Mutating a minibinder against a Chloroflexota NUDIX hydrolase

A phenylalanine on a surface loop is the most distinctive residue of this site on the NUDIX hydrolase from Chloroflexota bacterium. The starting design, an 86-residue minibinder, met it with its second and third helices, while its N-terminal loop ran along a target strand. Every structure and outcome here was computed, and none was measured.

Target sequence: MQLFWDEESNISNHSSDNRLGRRIAQNVRRHPQLTLTAISIMRWLQPRFTAGVVGVLLNNIEEVLLVEHVFHSKIPWGLPGGWVNRNELLTAAVEREFFEETGLKVKTLYPLNTWSSPYWKNHIDVAFAVELVDNTMSHPPLTLSRELLAYQWLSRAELPHLFREHVHVIDLALAYRHSRNGLPPLK

Starting binder: MPRRIQYNPDLTPEERELAERRRGGDPEDSRAYVRHFIRKEGREALRLSPAQWRRLLMLFAQFLLENPDEDPEALLAEFRRAAAAA

Here is the predicted structure of the unmutated complex.
């Protein structure tokens, strides 16, 4: 029992969308090297960005770790962090930079915020909350990298002048911790 | 108990005094510390690993971008003189 019969008639109303999709899929399957080359050319033509990461490390009494950087003459205090390497996961970058700058091993908890640099074109910063892998001391000893003069553990009320974005992500980390005190941790 | 600044143990007492002065906010004190640090790293240049070199150069480039009134040729000359004297 067949009410309608013509294959060409049944295809006509849907054929442009389906034909285009099938043509694209066939070209991809037939020419994978050309498709990859075209995508690579398109990526090469896109604007390039550098990326930075910072980590918010809070101890058990809600003090944040700040470092004083030699080369940051106007706002020398800030969150530990640095630039993301080629093909590096952002979470790996913040853990690596934290270890390189402070000697502390941390793990990433969750992202806090992102922003475009107000000072450099085509630079994106990402902030993460981090925690010590070995959280047995409130003030573990640090091994500072050569470009760091000093460090401090400071409460919110004690913060020196920081980039606005650093203050904001410290506030986000504190707010999240306070909300979690009555709730189970995420995943 | 009040928190105290924990200095990098590699700093000499004189370097700590320079660091305290730069916190006073005078831009010349901050530039003085950067010149001191550049000479110090120049003296250590042969001991820097390739990773430490890359990091130093990246941070120096960031500094110059954030401080366009600094003279990069003068700072590089300070580094070279310190490296040659070591």
């Amino acid at each position: 029992m067949q009410l309608f019969w013509d294959e060409e008639s049944n295809i006509s109303n849907h054929s442009s969308d389906n034909r285009l999709g099938r043509r694209i899929a066939q070209n991809v399957r037939r020419h994978p090297q050309l498709t990859l080359t075209a995508i690579s050319i398109m990526r090469w033509l896109q604007p390039r960005f550098t990326a930075g990461v910072v980590g918010v490390l809070l101890n058990n009494i809600e003090e944040v770790l700040l470092v004083e950087h030699v080369f940051h003459s106007k706002i020398p205090w800030g969150l530990p962090g640095g630039w993301v390497n080629r093909n590096e996961l952002l979470t790996a970058a913040v853990e690596r930079e934290f270890f390189e700058e402070t000697g502390l091993k941390v793990k990433t908890l969750y992202p806090l915020n992102t922003w475009s640099s107000p000072y450099w074109k085509n630079h994106i910063d990402v902030a993460f909350a981090v925690e010590l892998v070995d959280n047995t001391m409130s003030h573990p000893p640090l091994t500072l990298s050569r470009e760091l003069l000093a460090y401090q553990w400071l409460s919110r009320a004690e913060l020196p002048h920081l980039f606005r974005e650093h203050v904001h992500v410290i506030d986000l980390a504190l707010a999240y911790r306070h909300s979690r005190n009555g709730l189970p941790p995420l995943k | 108990m009040p928190r105290r600044i924990q200095y990098n143990p590699d700093l000499t007492p004189e370097e700590r005094e320079l660091a305290e002065r730069r916190r006073g906010g005078d831009p010349e004190d901050s530039r003085a510390y950067v010149r001191h640090f550049i000479r110090k790293e120049g003296r250590e240049a042969l001991r820097l690993s390739p990773a430490q070199w890359r990091r130093l150069l990246m941070l120096f480039a960031q500094f110059l971008l954030e401080n366009p009134d600094e003279d990069p040729e003068a700072l590089l000359a300070e580094f070279r003189r310190a490296a040659a004297a070591a």

Each round mutated the current lead, initially the starting binder, and only improvements were carried forward. Mutated positions always belong to the binder.

Round 1 made L65I in helix 3, where the leucine grazed target W120. The mutation was predicted to be tolerated. Isoleucine rested more fully against the tryptophan, apparently too small a change to matter.

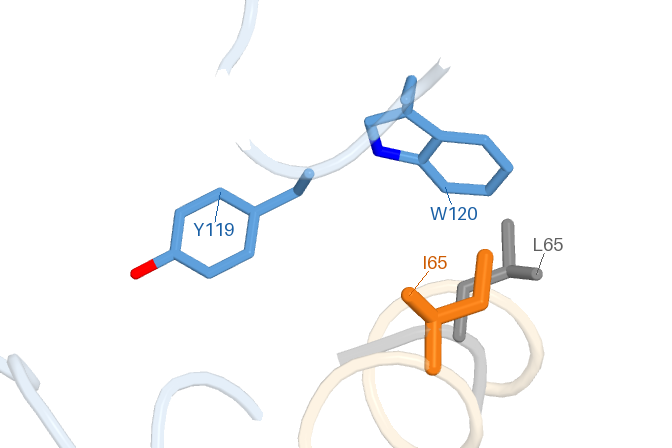
L65I beside target Y119 and W120, with the old side chain gray, the new one orange and target residues blue. Throughout, dashed lines are the polar contacts of just the one model drawn; the text follows the consensus of the predictions, so the two can differ.

Round 2 tried R4E in the N-terminal loop, where the arginine brushed target Y151. The predicted effect was neutral. Glutamate brushed target Q152 instead, so the charge reversal only exchanged marginal contacts.

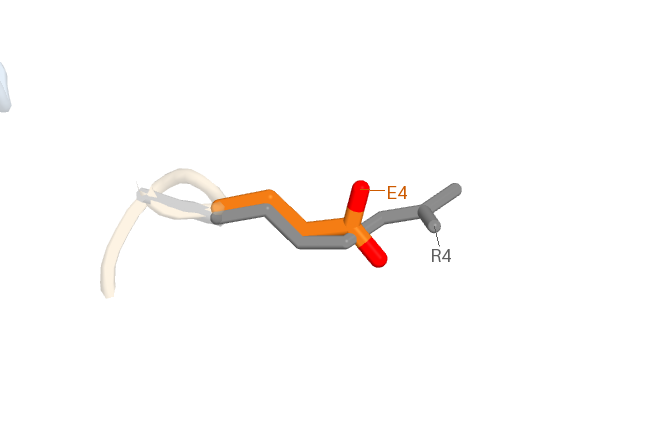
R4E, with no target residue close enough to be drawn.

In round 3, R23Q replaced a helix 1 arginine that formed a salt bridge with target E68. This was predicted to be tolerated. Glutamine hydrogen-bonded to target E68 and W77, which may have made up for the lost charge pair.

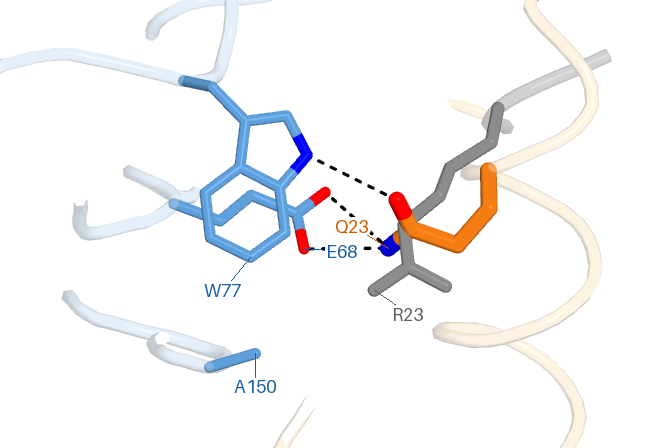
R23Q with target E68, W77 and A150.

Round 4 combined R4Y, R22W, L56V and E66D. Binder R22, in helix 1, had paired with target E68, hydrogen-bonded to the target backbone at H69, V70 and H72, and lain against target V70 and L149. In helix 3, binder L56 touched target F71, while binder R4 and E66 made only faint contacts. The predicted effect was negative. Tryptophan leaned on target S73, P76 and L149 without the arginine's polar bonds, valine fell short of target F71, and the other new residues stayed marginal. Either loss could be responsible, as neither was tested alone.

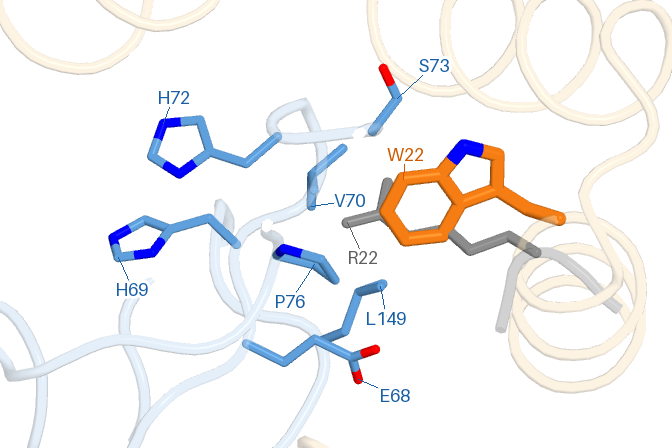
R22W with target E68, H69, V70, H72, S73, P76 and L149.

Round 5 brought together L11M, R23M, S30A and E44Y. The loop leucine had touched target L149 and the arginine had paired with target E68; in helix 2, the serine met target S73 and the glutamate skimmed target R146. The set was predicted to be severely damaging. The binder could no longer be placed reliably on the target, leaving no contacts from which to assign a cause.

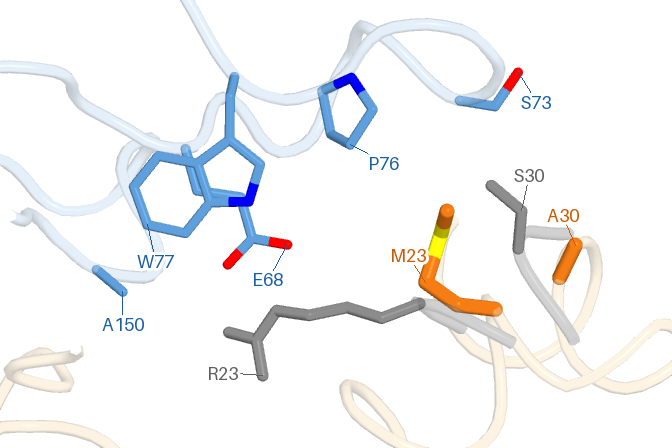
R23M and S30A with target E68, S73, P76, W77 and A150.

Round 6 made Y7W at a loop tyrosine in light contact with target L149 and A150. The predicted effect was neutral. The larger ring reached the same residues just as lightly.

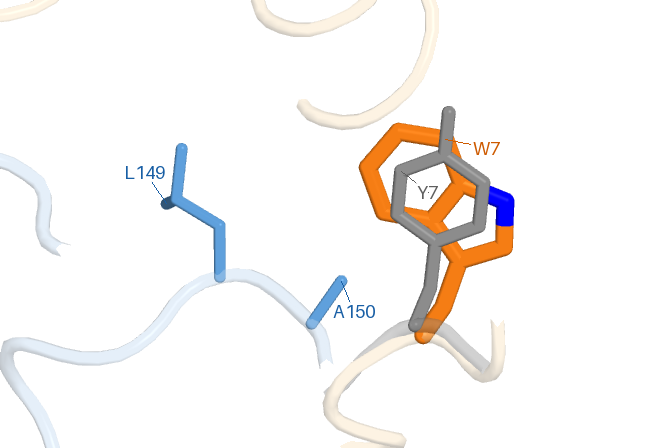
Y7W beside target L149 and A150.

Round 7 tested N8W in the same loop. The asparagine had nestled against target L144 and L149 and hydrogen-bonded to the target backbone at S145 and L148. The mutation was predicted to be damaging. Tryptophan kept the main-chain bond to target L149 and both touched and hydrogen-bonded to target L144, but the bonds to target S145 and L148 disappeared. A small amide probably fits this stretch of backbone in a way that a bulky ring cannot.

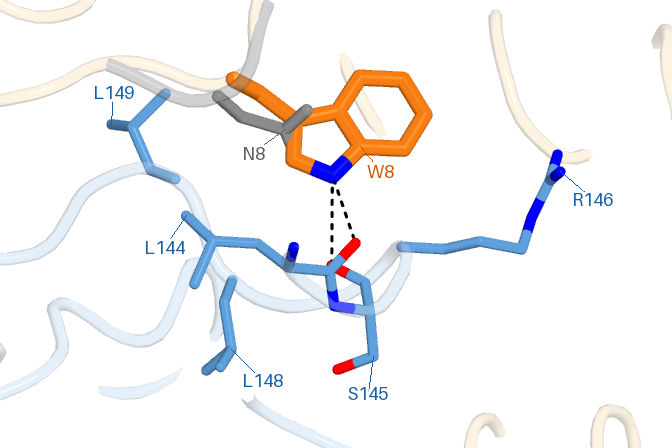
N8W with target L144, S145, R146, L148 and L149.

In round 8, Q6H changed a loop residue that lay against target Y151 and shared a main-chain hydrogen bond with it. Histidine was predicted to be tolerated. Both interactions survived, as is reasonable when a bond does not involve the side chain.

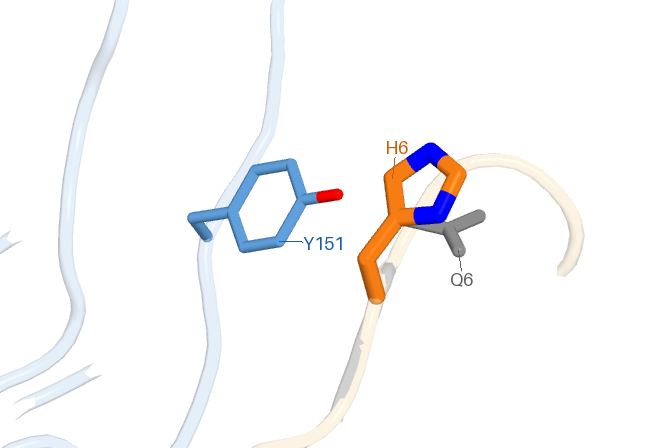
Q6H beside target Y151.

Round 9 introduced A19D in helix 1, where alanine only just reached target L149. Here the predicted effect was negative. Aspartate made fuller contact with that leucine but sat close to the like-charged target E68, and binder R22 lost its hold on target V70 and L149. Repulsion and the disturbed arginine were the likely costs.

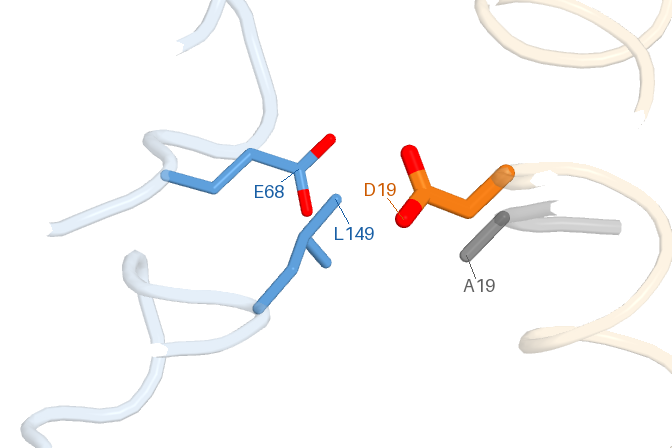
A19D with target E68 and L149.

Round 10 combined R4T, S30R, F37Y and L59N. The arginine had brushed target Y151 and the serine had met target S73. The helix 2 phenylalanine lay against target V70, F71, R146 and E147, and the helix 3 leucine against target F71 and E147. Together the mutations were predicted to be tolerated. Tyrosine added hydrogen bonds to the target backbone at R146 and E147, asparagine kept only target F71, and the other positions changed little. Gains and losses may have cancelled.

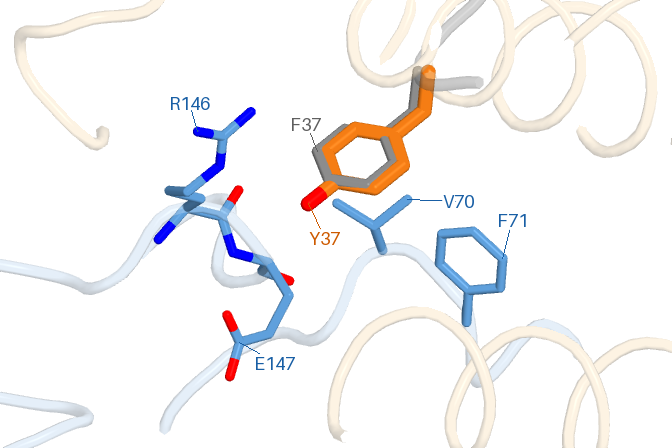
F37Y with target V70, F71, R146 and E147.

Round 11 made R3Q, R16I, Y33H and V34I. Binder R3 had formed a salt bridge with target E63, and binder R16, in helix 1, had no lasting target contact. In helix 2, the tyrosine touched target V70 and L149 and the valine touched target F71. The predicted effect was positive, and this design became the current lead. Histidine and isoleucine kept those helix 2 partners, while positions 3 and 16 made no lasting contact. Binder Y7 and R55 gained packing against target A150 and E101 respectively, although binder R22 lost its bonds to target E68 and H69. A snugger helix 2 is plausible, but no single mutation can be credited.

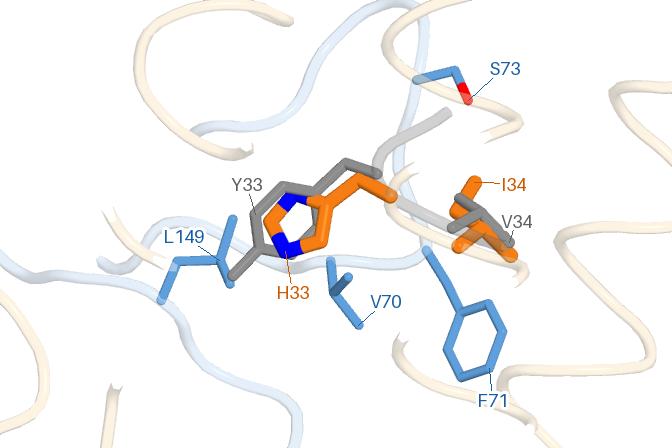
Y33H and V34I with target V70, F71, S73 and L149.

In round 12, F37Q removed the ring that spanned target V70, F71, R146 and E147. The change was predicted to be tolerated. Glutamine retained target V70 and F71, and a new salt bridge from binder E44 to target R146 perhaps compensated for the rest.

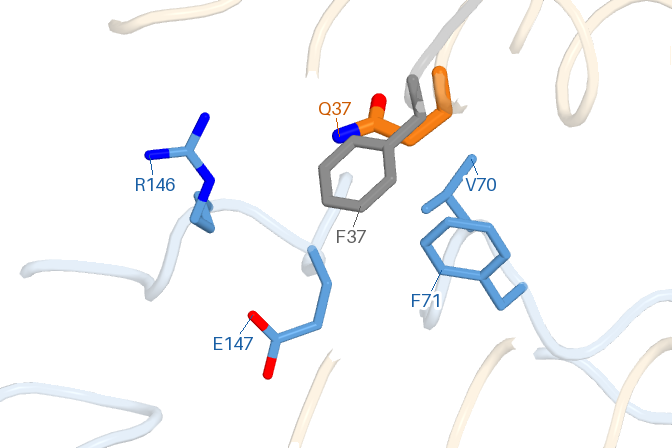
F37Q with target V70, F71, R146 and E147.

Round 13 tried R4P, at an arginine that in the current lead paired with target E158. The predicted effect was neutral. Proline merely grazed target Y151 and Q152, but binder P2 and Q3 picked up contacts that may have offset the lost bridge.

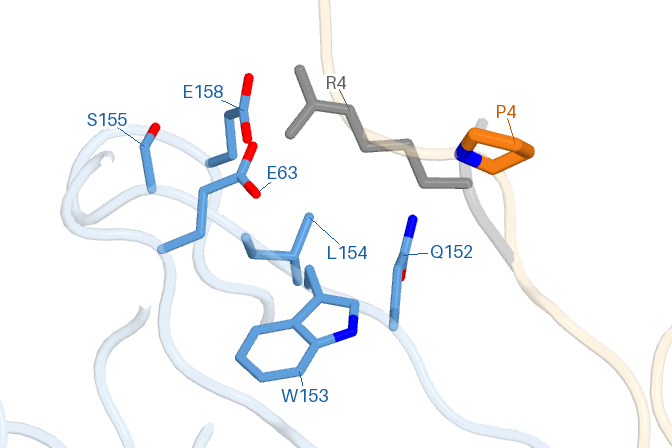
R4P with target E63, Q152, W153, L154, S155 and E158.

Round 14 made L59G, deleting a side chain that rested on target H69, F71 and E147. This was predicted to be advantageous, and the glycine was carried forward. It scarcely reached target F71, but binder Q52 now met target R146, and binder R54 paired with target E97 despite nearing the positive target R96. Glycine usually costs a helix stability, so the result is surprising. Removing the whole side chain may have let helix 3 settle in a way that the earlier asparagine did not.

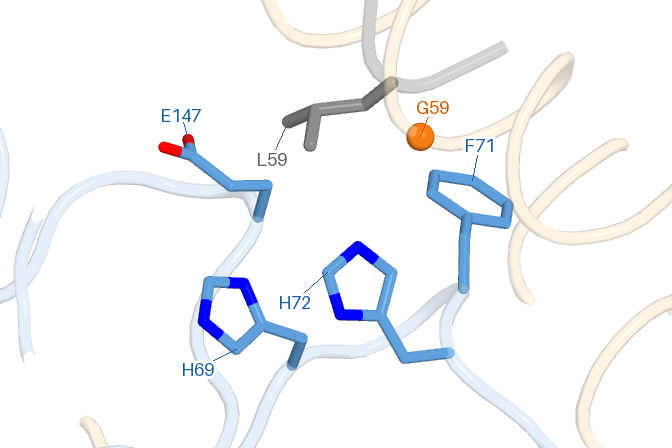
L59G with target H69, F71, H72 and E147.

Round 15 combined E41Q, F60Y, F63W and L65M. The helix 2 glutamate had paired with target R146. In helix 3, binder F60 skimmed target F71, binder F63 touched target F71 and S73, and binder L65 touched target Y119 and W120. The overall predicted effect was neutral. Glutamine turned the salt bridge into a hydrogen bond, tyrosine and tryptophan both lay against target F71, and methionine kept the leucine's partners. Binder E44 took over the pairing with target R146, possibly cushioning the change.

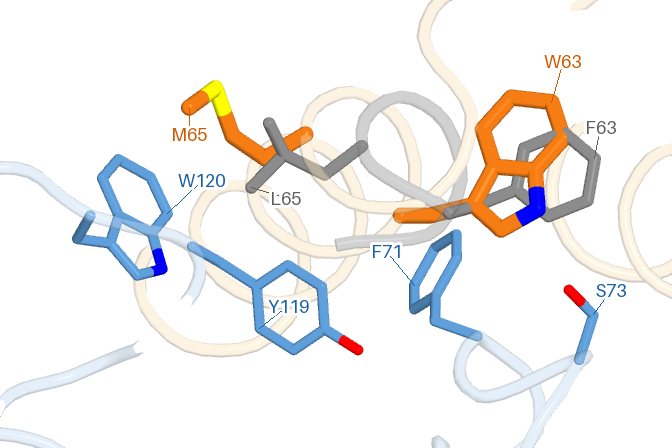
L65M and F63W with target F71, S73, Y119 and W120.

Round 16 tested R23L at the arginine paired with target E68. Leucine was predicted to be tolerated. It made only glancing contact with target E68, P76 and W77, suggesting that this salt bridge was dispensable even without a polar substitute.

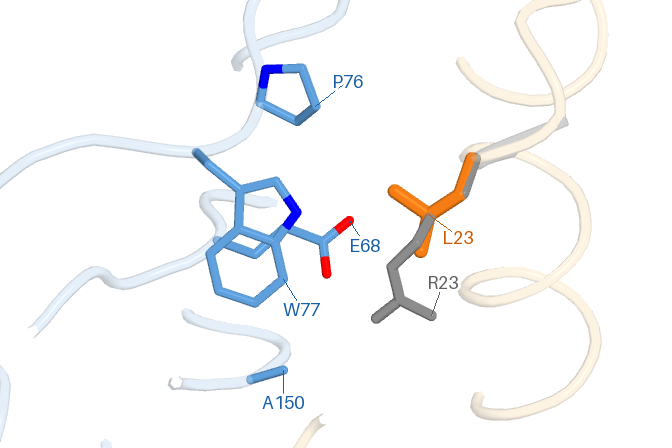
R23L with target E68, P76, W77 and A150.

In round 17, R4S replaced the arginine paired with target E158. The predicted effect was neutral. Like proline, serine brushed target Y151 and Q152 while binder P2 and Q3 gained contacts, which suggests an adaptable terminus.

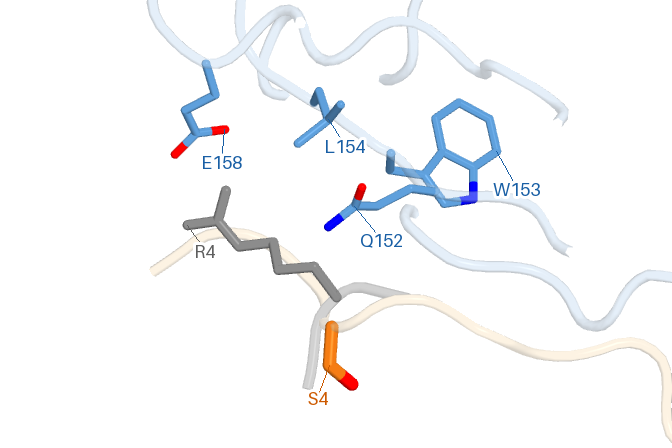
R4S with target Q152, W153, L154 and E158.

Round 18 made F63Y, adding a hydroxyl to the ring that lay against target F71 and S73. The predicted effect was positive, and the tyrosine was kept. Its partners were unchanged, so the contacts do not explain the gain, though a hydroxyl might suit the polar surroundings of the serine.

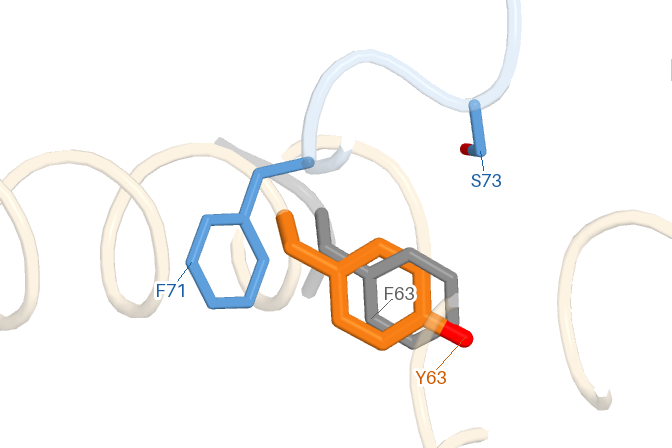
F63Y beside target F71 and S73.

The best design overall came from round 18 and carried R3Q, R16I, Y33H, V34I, L59G and F63Y. Relative to the start, their combined predicted effect was strongly positive, and the interface was modelled with confidence.

Final binder: MPQRIQYNPDLTPEEIELAERRRGGDPEDSRAHIRHFIRKEGREALRLSPAQWRRLLMGFAQYLLENPDEDPEALLAEFRRAAAAA

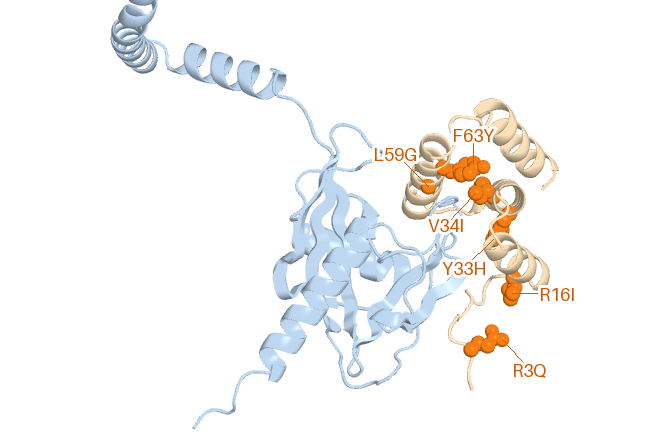
The final complex, with the target pale blue, the binder pale orange and side chains that differ from the start as orange spheres.

The predictions favored a binder that surrounded target F71 with aliphatic and aromatic side chains, supplied by binder I34, F37, I38, L56, F60 and Y63. More bulk was not always better: glycine was preferred to leucine at position 59, and position 37 accepted glutamine. At position 63, tyrosine was preferred to phenylalanine. Nearby, binder R55 engaged target E97, E100, E101 and E147, and binder M58 and Q62 lay against target W120, although these positions were never varied. In the N-terminal loop, the favored arrangement was main-chain bonding to target L149 and Y151, with a small amide at binder position 8.

Binder positions 4, 6, 7, 23 and 65 accepted the single substitutions tried. The predictions argued against a bulky ring at position 8 and an acid at position 19, next to target E68. With less certainty, because the mutations came in groups, they also favored keeping binder R22 and L56 and avoiding the combination of L11M, R23M, S30A and E44Y.